The target is an immunity protein from Pseudomonas.

Target sequence: MNHIKDIIINESIADVLTALAPISSQPRIDRLYTSYRFEALGTGELWNTYEKLIIDGVLARDERGRATKGPNWKEPDFITQEKYSLTEE

Starting minibinder sequence: SLEEKMREFERKLMKIVEEEKKKAGPKLRIFLDSFKRQLPGLVEEKIEKGNLKGLVDFFKELTEKMYKHFGEEAKEAYEKLMKVIKEYE

Folding the sequences together gives this model.
């Protein structure tokens, strides 16, 4: 995915987590933010937003504590609008 | 062996992170949880490629970002982590 850096940098933490948390582990999301947007991790905003999304039903937890799509889950605008199309040449 | 060095590095960093997490304030604790979550996967990735330098450099940079962001609150953690990092540099 050539656009992951731009997604992390440009999109709201809530939208990124809504898209990624159901399909990526917490350590993988940690690494992405460490690499591209450390302030979100250092301020606590990243994982505080994760918990808010669980509380709001956008995300849920399975029996192992992993994030899943919750009853209020909706695909974020940056995906539905195809904001990050791969650009060849 | 190189693998043994990398697993030893992981154990030493993990011990420090666990100790420092117990006395950290809320935001630093969230970051130290992230640090802890990132260790096993990166160690396995770098072992697979035989890349001790890459492993050490990643956690050196992460530790430096911690100190830059948290300042004096993270000074003791920074010093302990950097002591281990320099041992493997």

All structures and effects on binding described here are computed predictions, not measurements.

## Mutant 1: K65S

K65S, in binder helix 3, ranks far worse than the starting design and is discarded. Lys65 hydrogen-bonds to the backbone of target Thr34 and lies against target Phe38; with serine, the binder cannot be placed reliably. Serine is probably too short to fill either role.

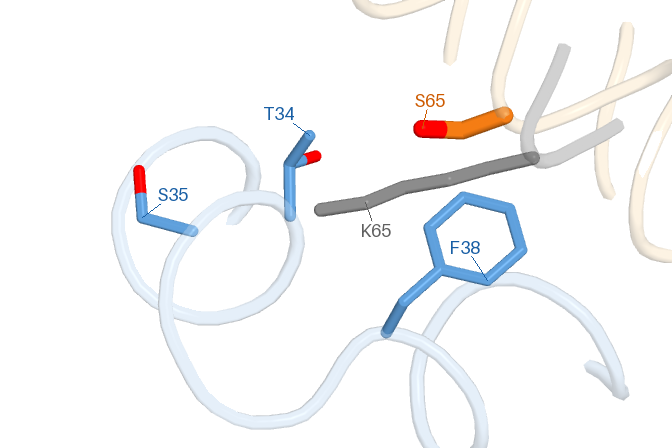
K65S near target Thr34, Ser35 and Phe38, with the old side chain in gray, the new one in orange and target residues in blue. Throughout, dashed lines are the polar contacts of just the one model drawn; some don't hold up in repeat predictions, and the text doesn't count them.

## Mutant 2: G41S

In helix 2, G41S is expected to help, and it becomes the best design so far. Gly41 has no consistent partner, whereas serine rests on target Pro27, a contact that binder Arg37 gives up. The benefit may come from this packing or from a steadier helix once the flexible glycine is gone.

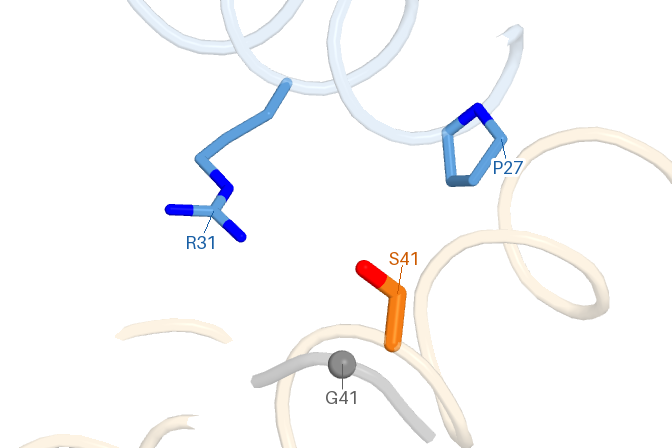
G41S beside target Pro27 and Arg31.

## Mutant 3: F31Q

The helix 2 replacement F31Q ranks worse than the best design so far and is dropped. Phe31 lies against target Phe38 and Leu41, but glutamine keeps only Phe38. Binder Lys65 gains a hydrogen bond to the backbone of target Ser35, which apparently does not make up for a polar amide on this hydrophobic patch.

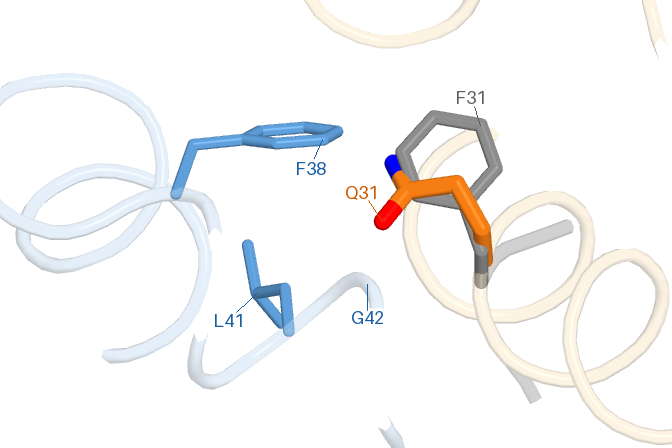
F31Q with target Phe38, Leu41 and Gly42.

## Mutant 4: K27E

Reversing a charge in helix 2 with K27E is expected to hurt, so lysine stays. Glutamate loses lysine's contact with target Thr43. Binder Ile30 also leaves target Gly44, and binder Phe31 and Ser34 both leave target Leu41, suggesting that this whole stretch of helix sits less snugly.

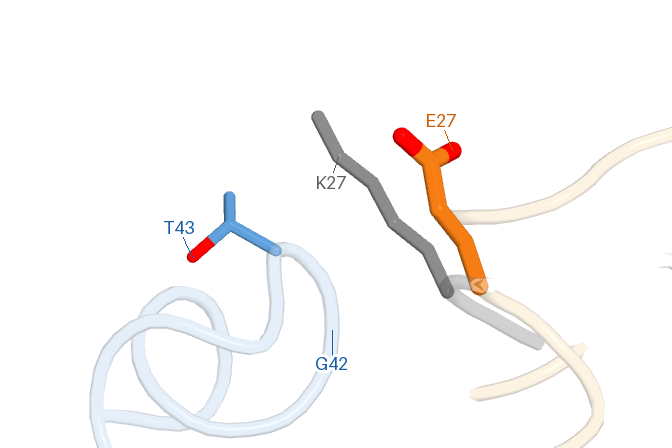
K27E near target Gly42 and Thr43.

## Mutant 5: Q38E

With Q38E in helix 2, the design ranks far worse and is set aside. Gln38 packs against target Asp30 and hydrogen-bonds to target Thr34, while the mutant has no dependable predicted arrangement. Glutamate has nearly the same shape, so the likely causes are a negative charge beside Asp30 and the loss of the amide as a hydrogen-bond donor.

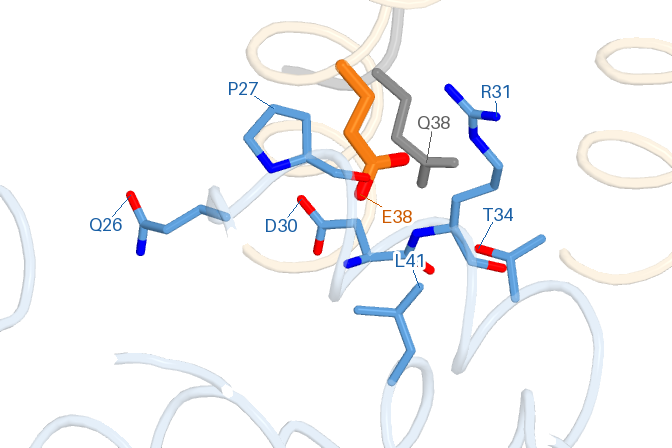
Q38E laid onto the earlier design's pose, among target residues including Asp30, Arg31 and Thr34.

## Mutant 6: K27Y and F31Y

Together, K27Y and F31Y are expected to hurt greatly, and neither is kept. Lys27 contacts target Thr43 and Phe31 covers target Phe38 and Leu41, but with two tyrosines the binder's placement becomes uncertain. Extra bulk or a buried hydroxyl could be responsible; the two effects cannot be separated.

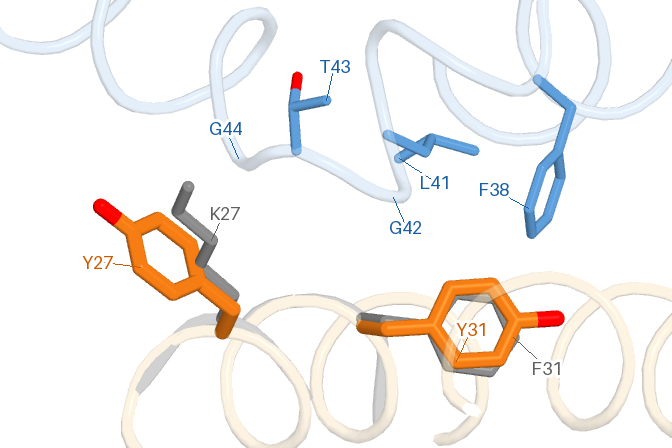
K27Y and F31Y facing target Phe38, Leu41, Gly42, Thr43 and Gly44.

## Mutant 7: F31L and H69F

The pair F31L and H69F ranks better, and both are carried forward. Leu31 preserves the contacts with target Phe38 and Leu41. In helix 3, Phe69 gives up histidine's hydrogen bond to the backbone of target Gly42, but still packs against target Phe38 and Gly42 and extends to Glu39 and Thr43. This broader coverage plausibly outweighs the lost bond, although either replacement may contribute.

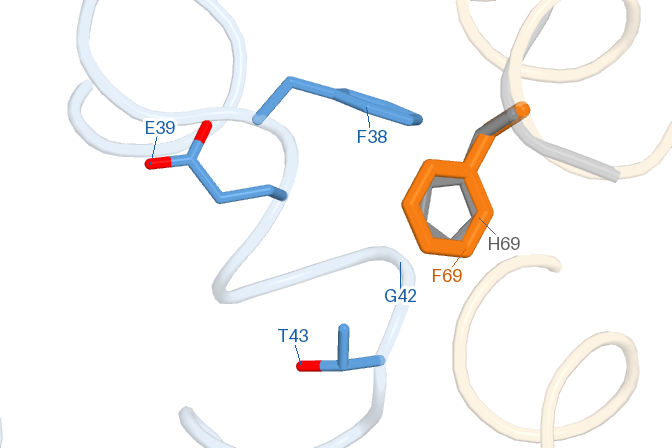
H69F against target Phe38, Glu39, Gly42 and Thr43.

## Mutant 8: D33N, P40A, F58Y and K86R

Combining D33N, P40A, F58Y and K86R is expected to help, and all four enter the best design so far. Binder positions 33 and 40 in helix 2, and 86 in helix 4, make no lasting target contact before or after. In helix 3, Tyr58 keeps phenylalanine's contact with target Arg31 but not with Thr34, which binder Leu62 also ceases to pack against. The contacts do not explain the gain. Removing a proline may regularize helix 2, but no mutant isolates that change.

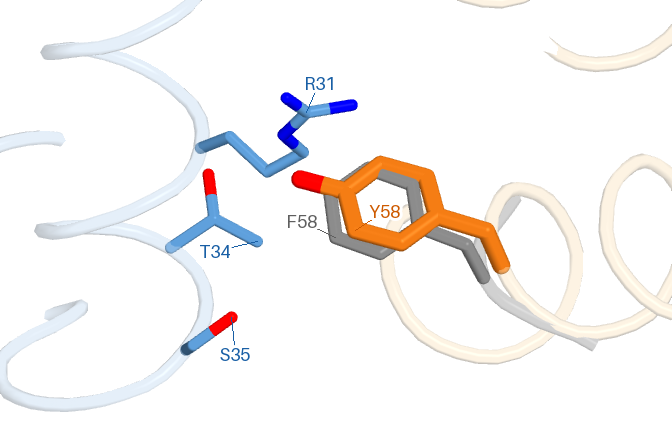
F58Y near target Arg31, Thr34 and Ser35.

## Mutant 9: F35M, S41G, Y58L and F59V

The mutant carrying F35M, S41G, Y58L and F59V ranks worse and is not retained. Returning to Gly41 removes the contact with target Pro27, and Leu58 only grazes target Arg31, where tyrosine rests fully. Binder positions 35 and 59 stay off the interface, though losing their rings might weaken the binder's core. The earlier benefit of G41S suggests that its reversal accounts for some of the decline.

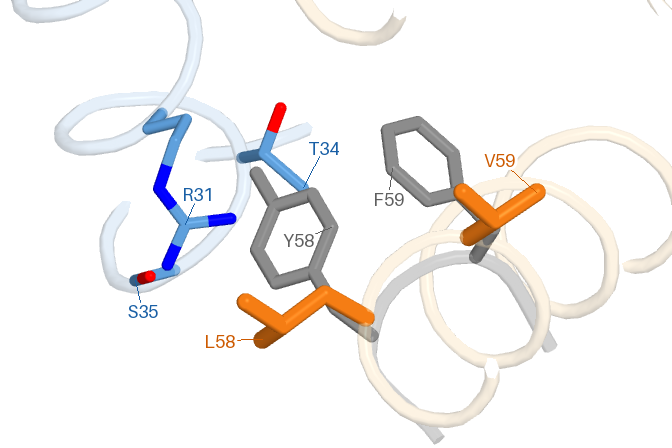
Y58L and F59V with target Arg31, Thr34 and Ser35.

## Mutant 10: E45S

E45S, in helix 2, leaves the ranking about the same, and glutamate remains. Glu45 forms a salt bridge with target Arg31, while serine has no regular partner. The bridge seems to contribute little, perhaps because water competes for both charges.

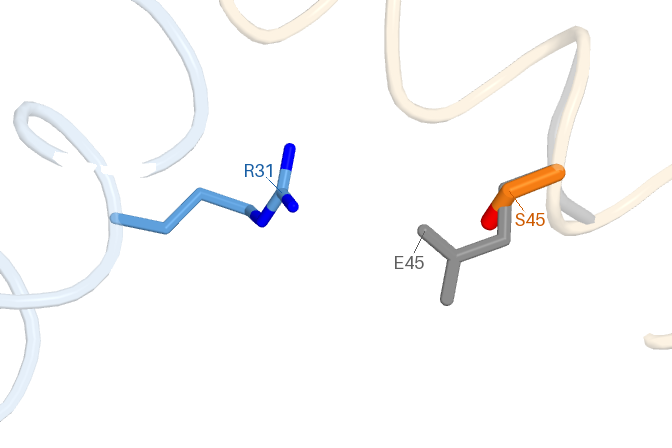
E45S opposite target Arg31.

## Mutant 11: Y58R

The single replacement Y58R is expected to hurt and is rejected. Tyr58 lies against target Arg31, whereas arginine brings a second positive charge close to it. Repulsion and the loss of an aromatic surface, which generally pairs well with arginine, probably both matter.

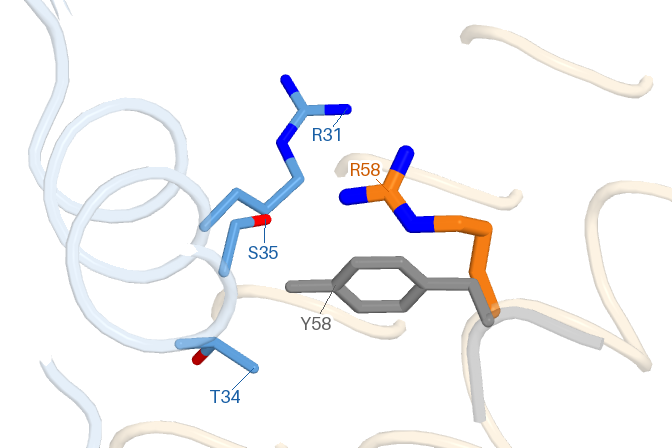
Y58R beside target Arg31, Thr34 and Ser35.

## Mutant 12: S41N and E45R

Little change is expected from S41N with E45R, and neither is adopted. Asn41 maintains serine's contact with target Pro27, while Arg45 exchanges the salt bridge to target Arg31 for a like charge nearby. Unless asparagine masks a penalty, positive charge appears easier to accommodate at binder position 45 than at 58.

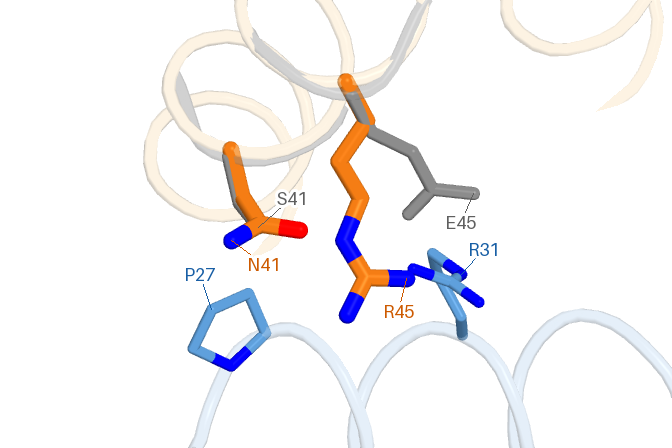
S41N and E45R with target Pro27 and Arg31.

## Mutant 13: L31M and E45M

With L31M and E45M, the mutant ranks about level with the best design so far, which stands. Met31 covers target Phe38 and Leu41 as leucine does. Met45 loses the salt bridge and merely brushes target Arg31, which gains a hydrogen bond from binder Ser41. The result fits a preference for hydrophobic character, more than one exact shape, at binder position 31.

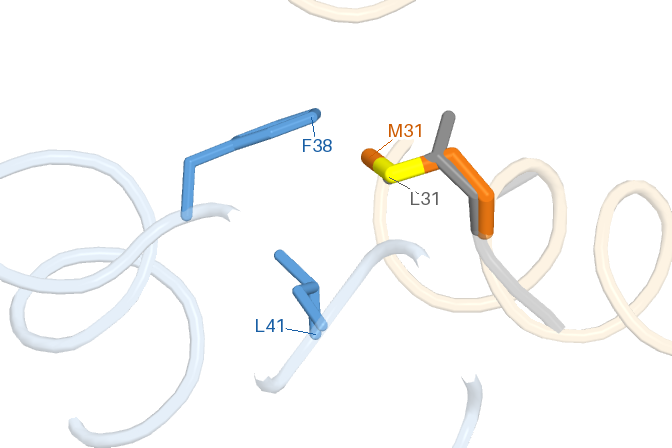
L31M against target Phe38 and Leu41.

## Mutant 14: L31K, L42A, E45K and L62Y

The combination of L31K, L42A, E45K and L62Y ranks far worse and is abandoned. Beforehand, Leu31 meets target Phe38 and Leu41, Leu42 and Glu45 engage target Arg31, and Leu62 skims target Thr34 and Phe38. Afterwards, no trustworthy complex is predicted. A charge on the hydrophobic patch and reduced packing around Arg31 are plausible causes, but no single replacement can be blamed.

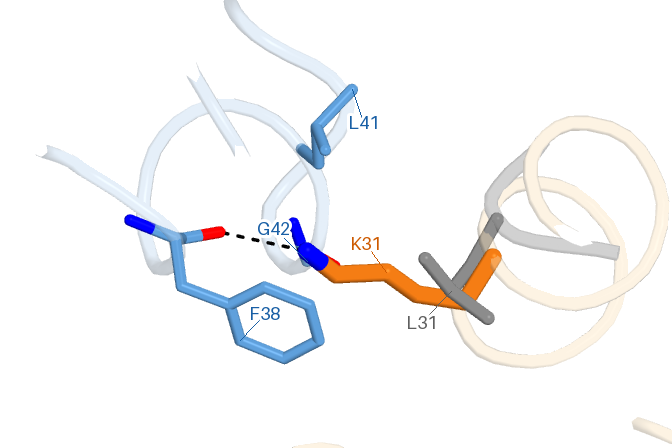
L31K near target Phe38, Leu41 and Gly42.

## Mutant 15: L31V and M66Q

L31V and M66Q together are expected to make little difference and are not taken forward. Val31 still reaches target Phe38 and Leu41, and Gln66 in helix 3 touches Phe38 only lightly, like methionine. Binder Ile30 loses target Gly44 and Trp47, while binder Leu62 settles on target Thr34 and Lys65 adds a hydrogen bond to the backbone of target Ser35. These shifts may offset one another.

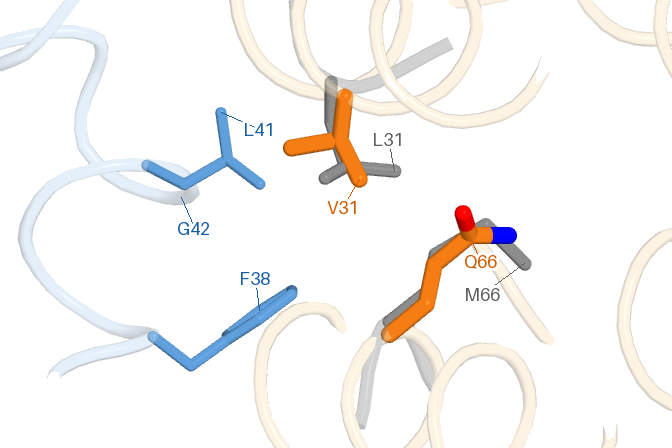
L31V and M66Q with target Phe38, Leu41 and Gly42.

## Mutant 16: K27M

K27M ranks worse, leaving lysine in place. Both side chains rest on target Thr43, so the contacts offer no explanation. Since glutamate is also unfavorable here, lysine's positive charge may matter as well as its long carbon chain.

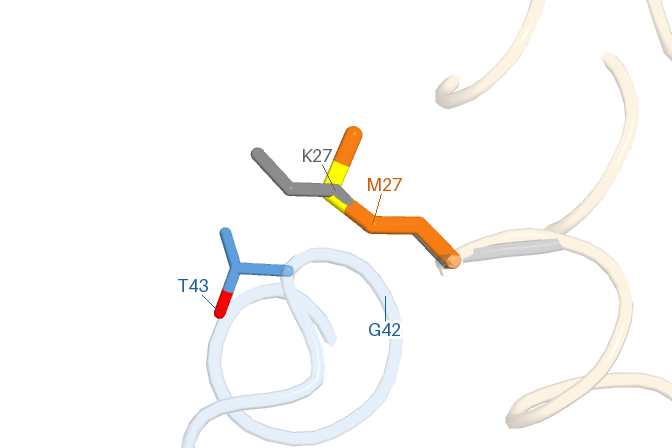
K27M beside target Gly42 and Thr43.

## Mutant 17: M66R

In helix 3, M66R is expected to hurt severely and is discarded. Met66 makes only glancing contact with target Phe38, yet arginine leaves the binder without a well-defined position. Neutral glutamine is tolerated here alongside L31V, which suggests that the difficulty is arginine's charge or size and not polarity alone.

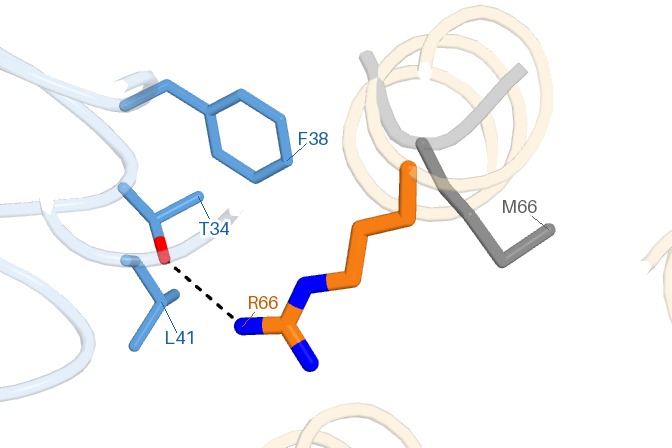
M66R near target Thr34, Phe38 and Leu41.

## Mutant 18: L62W and K65E

Pairing L62W with K65E gives a mutant that ranks far worse and is not kept. Trp62 packs against target Thr34, which leucine only skims. Glu65 stays on target Phe38 but loses the hydrogen bond to the Thr34 backbone. In helix 2, Ile30 and Ser34 lose target Gly44 and Leu41, respectively. The missing bond is a likely factor, although the bulky tryptophan may also displace the binder.

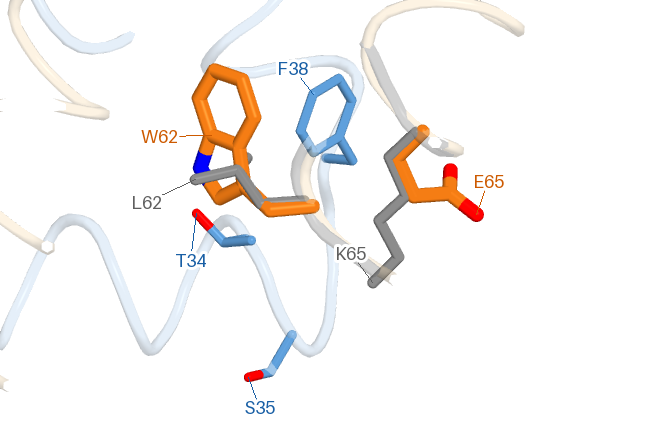
K65E and L62W with target Thr34, Ser35 and Phe38.

## Mutant 19: E45D and K65V

E45D with K65V is expected to hurt greatly, and the best design so far is unchanged. Asp45 loses the salt bridge to target Arg31, and Val65 retains target Phe38 without the hydrogen bond to the Thr34 backbone. Because E45S removes the same bridge at little cost, while K65S alone ranks far worse, the loss of lysine is the likelier cause.

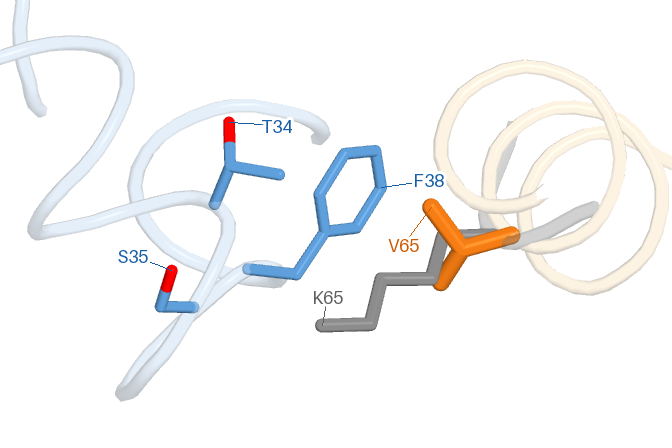
K65V beside target Thr34, Ser35 and Phe38.

## The resulting design and the target's preferences

The best design overall is mutant 8, which carries G41S, F31L, H69F, D33N, P40A, F58Y and K86R. It ranks far better than the starting design, and its interface is predicted with confidence.

Final sequence: SLEEKMREFERKLMKIVEEEKKKAGPKLRILLNSFKRQLASLVEEKIEKGNLKGLVDYFKELTEKMYKFFGEEAKEAYEKLMKVIREYE

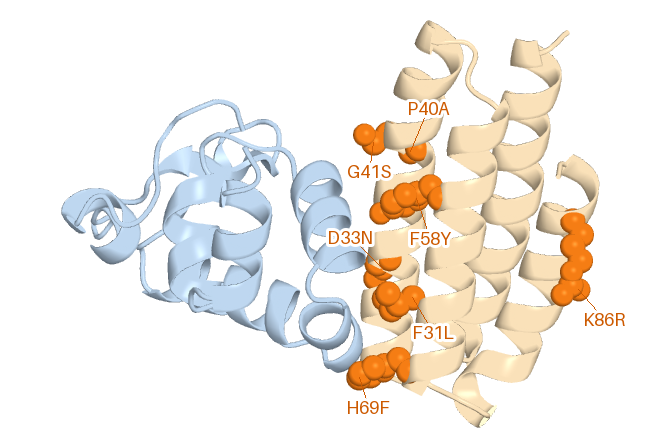
The whole final complex, with the target in pale blue, the binder in pale orange and side chains that differ from the start as orange spheres.

The predictions favor a binder whose helices 2 and 3 both hydrogen-bond to target Thr34, through a neutral amide at Gln38 and the long side chain of Lys65. Nearby, binder Ser34 and Arg37 meet target Asp30 with a hydrogen bond and a salt bridge, though neither is varied here.

Around target Phe38, Leu41 and Gly42, the preference is for nonpolar side chains. Binder position 31 takes leucine, with methionine and valine tolerated in the combinations tried, and Phe69 and Phe70 extend the covered surface. At the edge of this patch, binder Ile30 meets target Gly44 and Trp47, and lysine is favored at position 27, against target Thr43. Elsewhere, a small polar side chain at binder position 41 suits target Pro27, and Leu42 and the aromatic Tyr58 pack against target Arg31, whose salt bridge with Glu45 appears dispensable.

For predicted binding, the binder changes to avoid are replacing Lys65 or Lys27, placing an acid at 38 or a polar residue at 31, returning to glycine at 41, and introducing arginine at 58 or 66.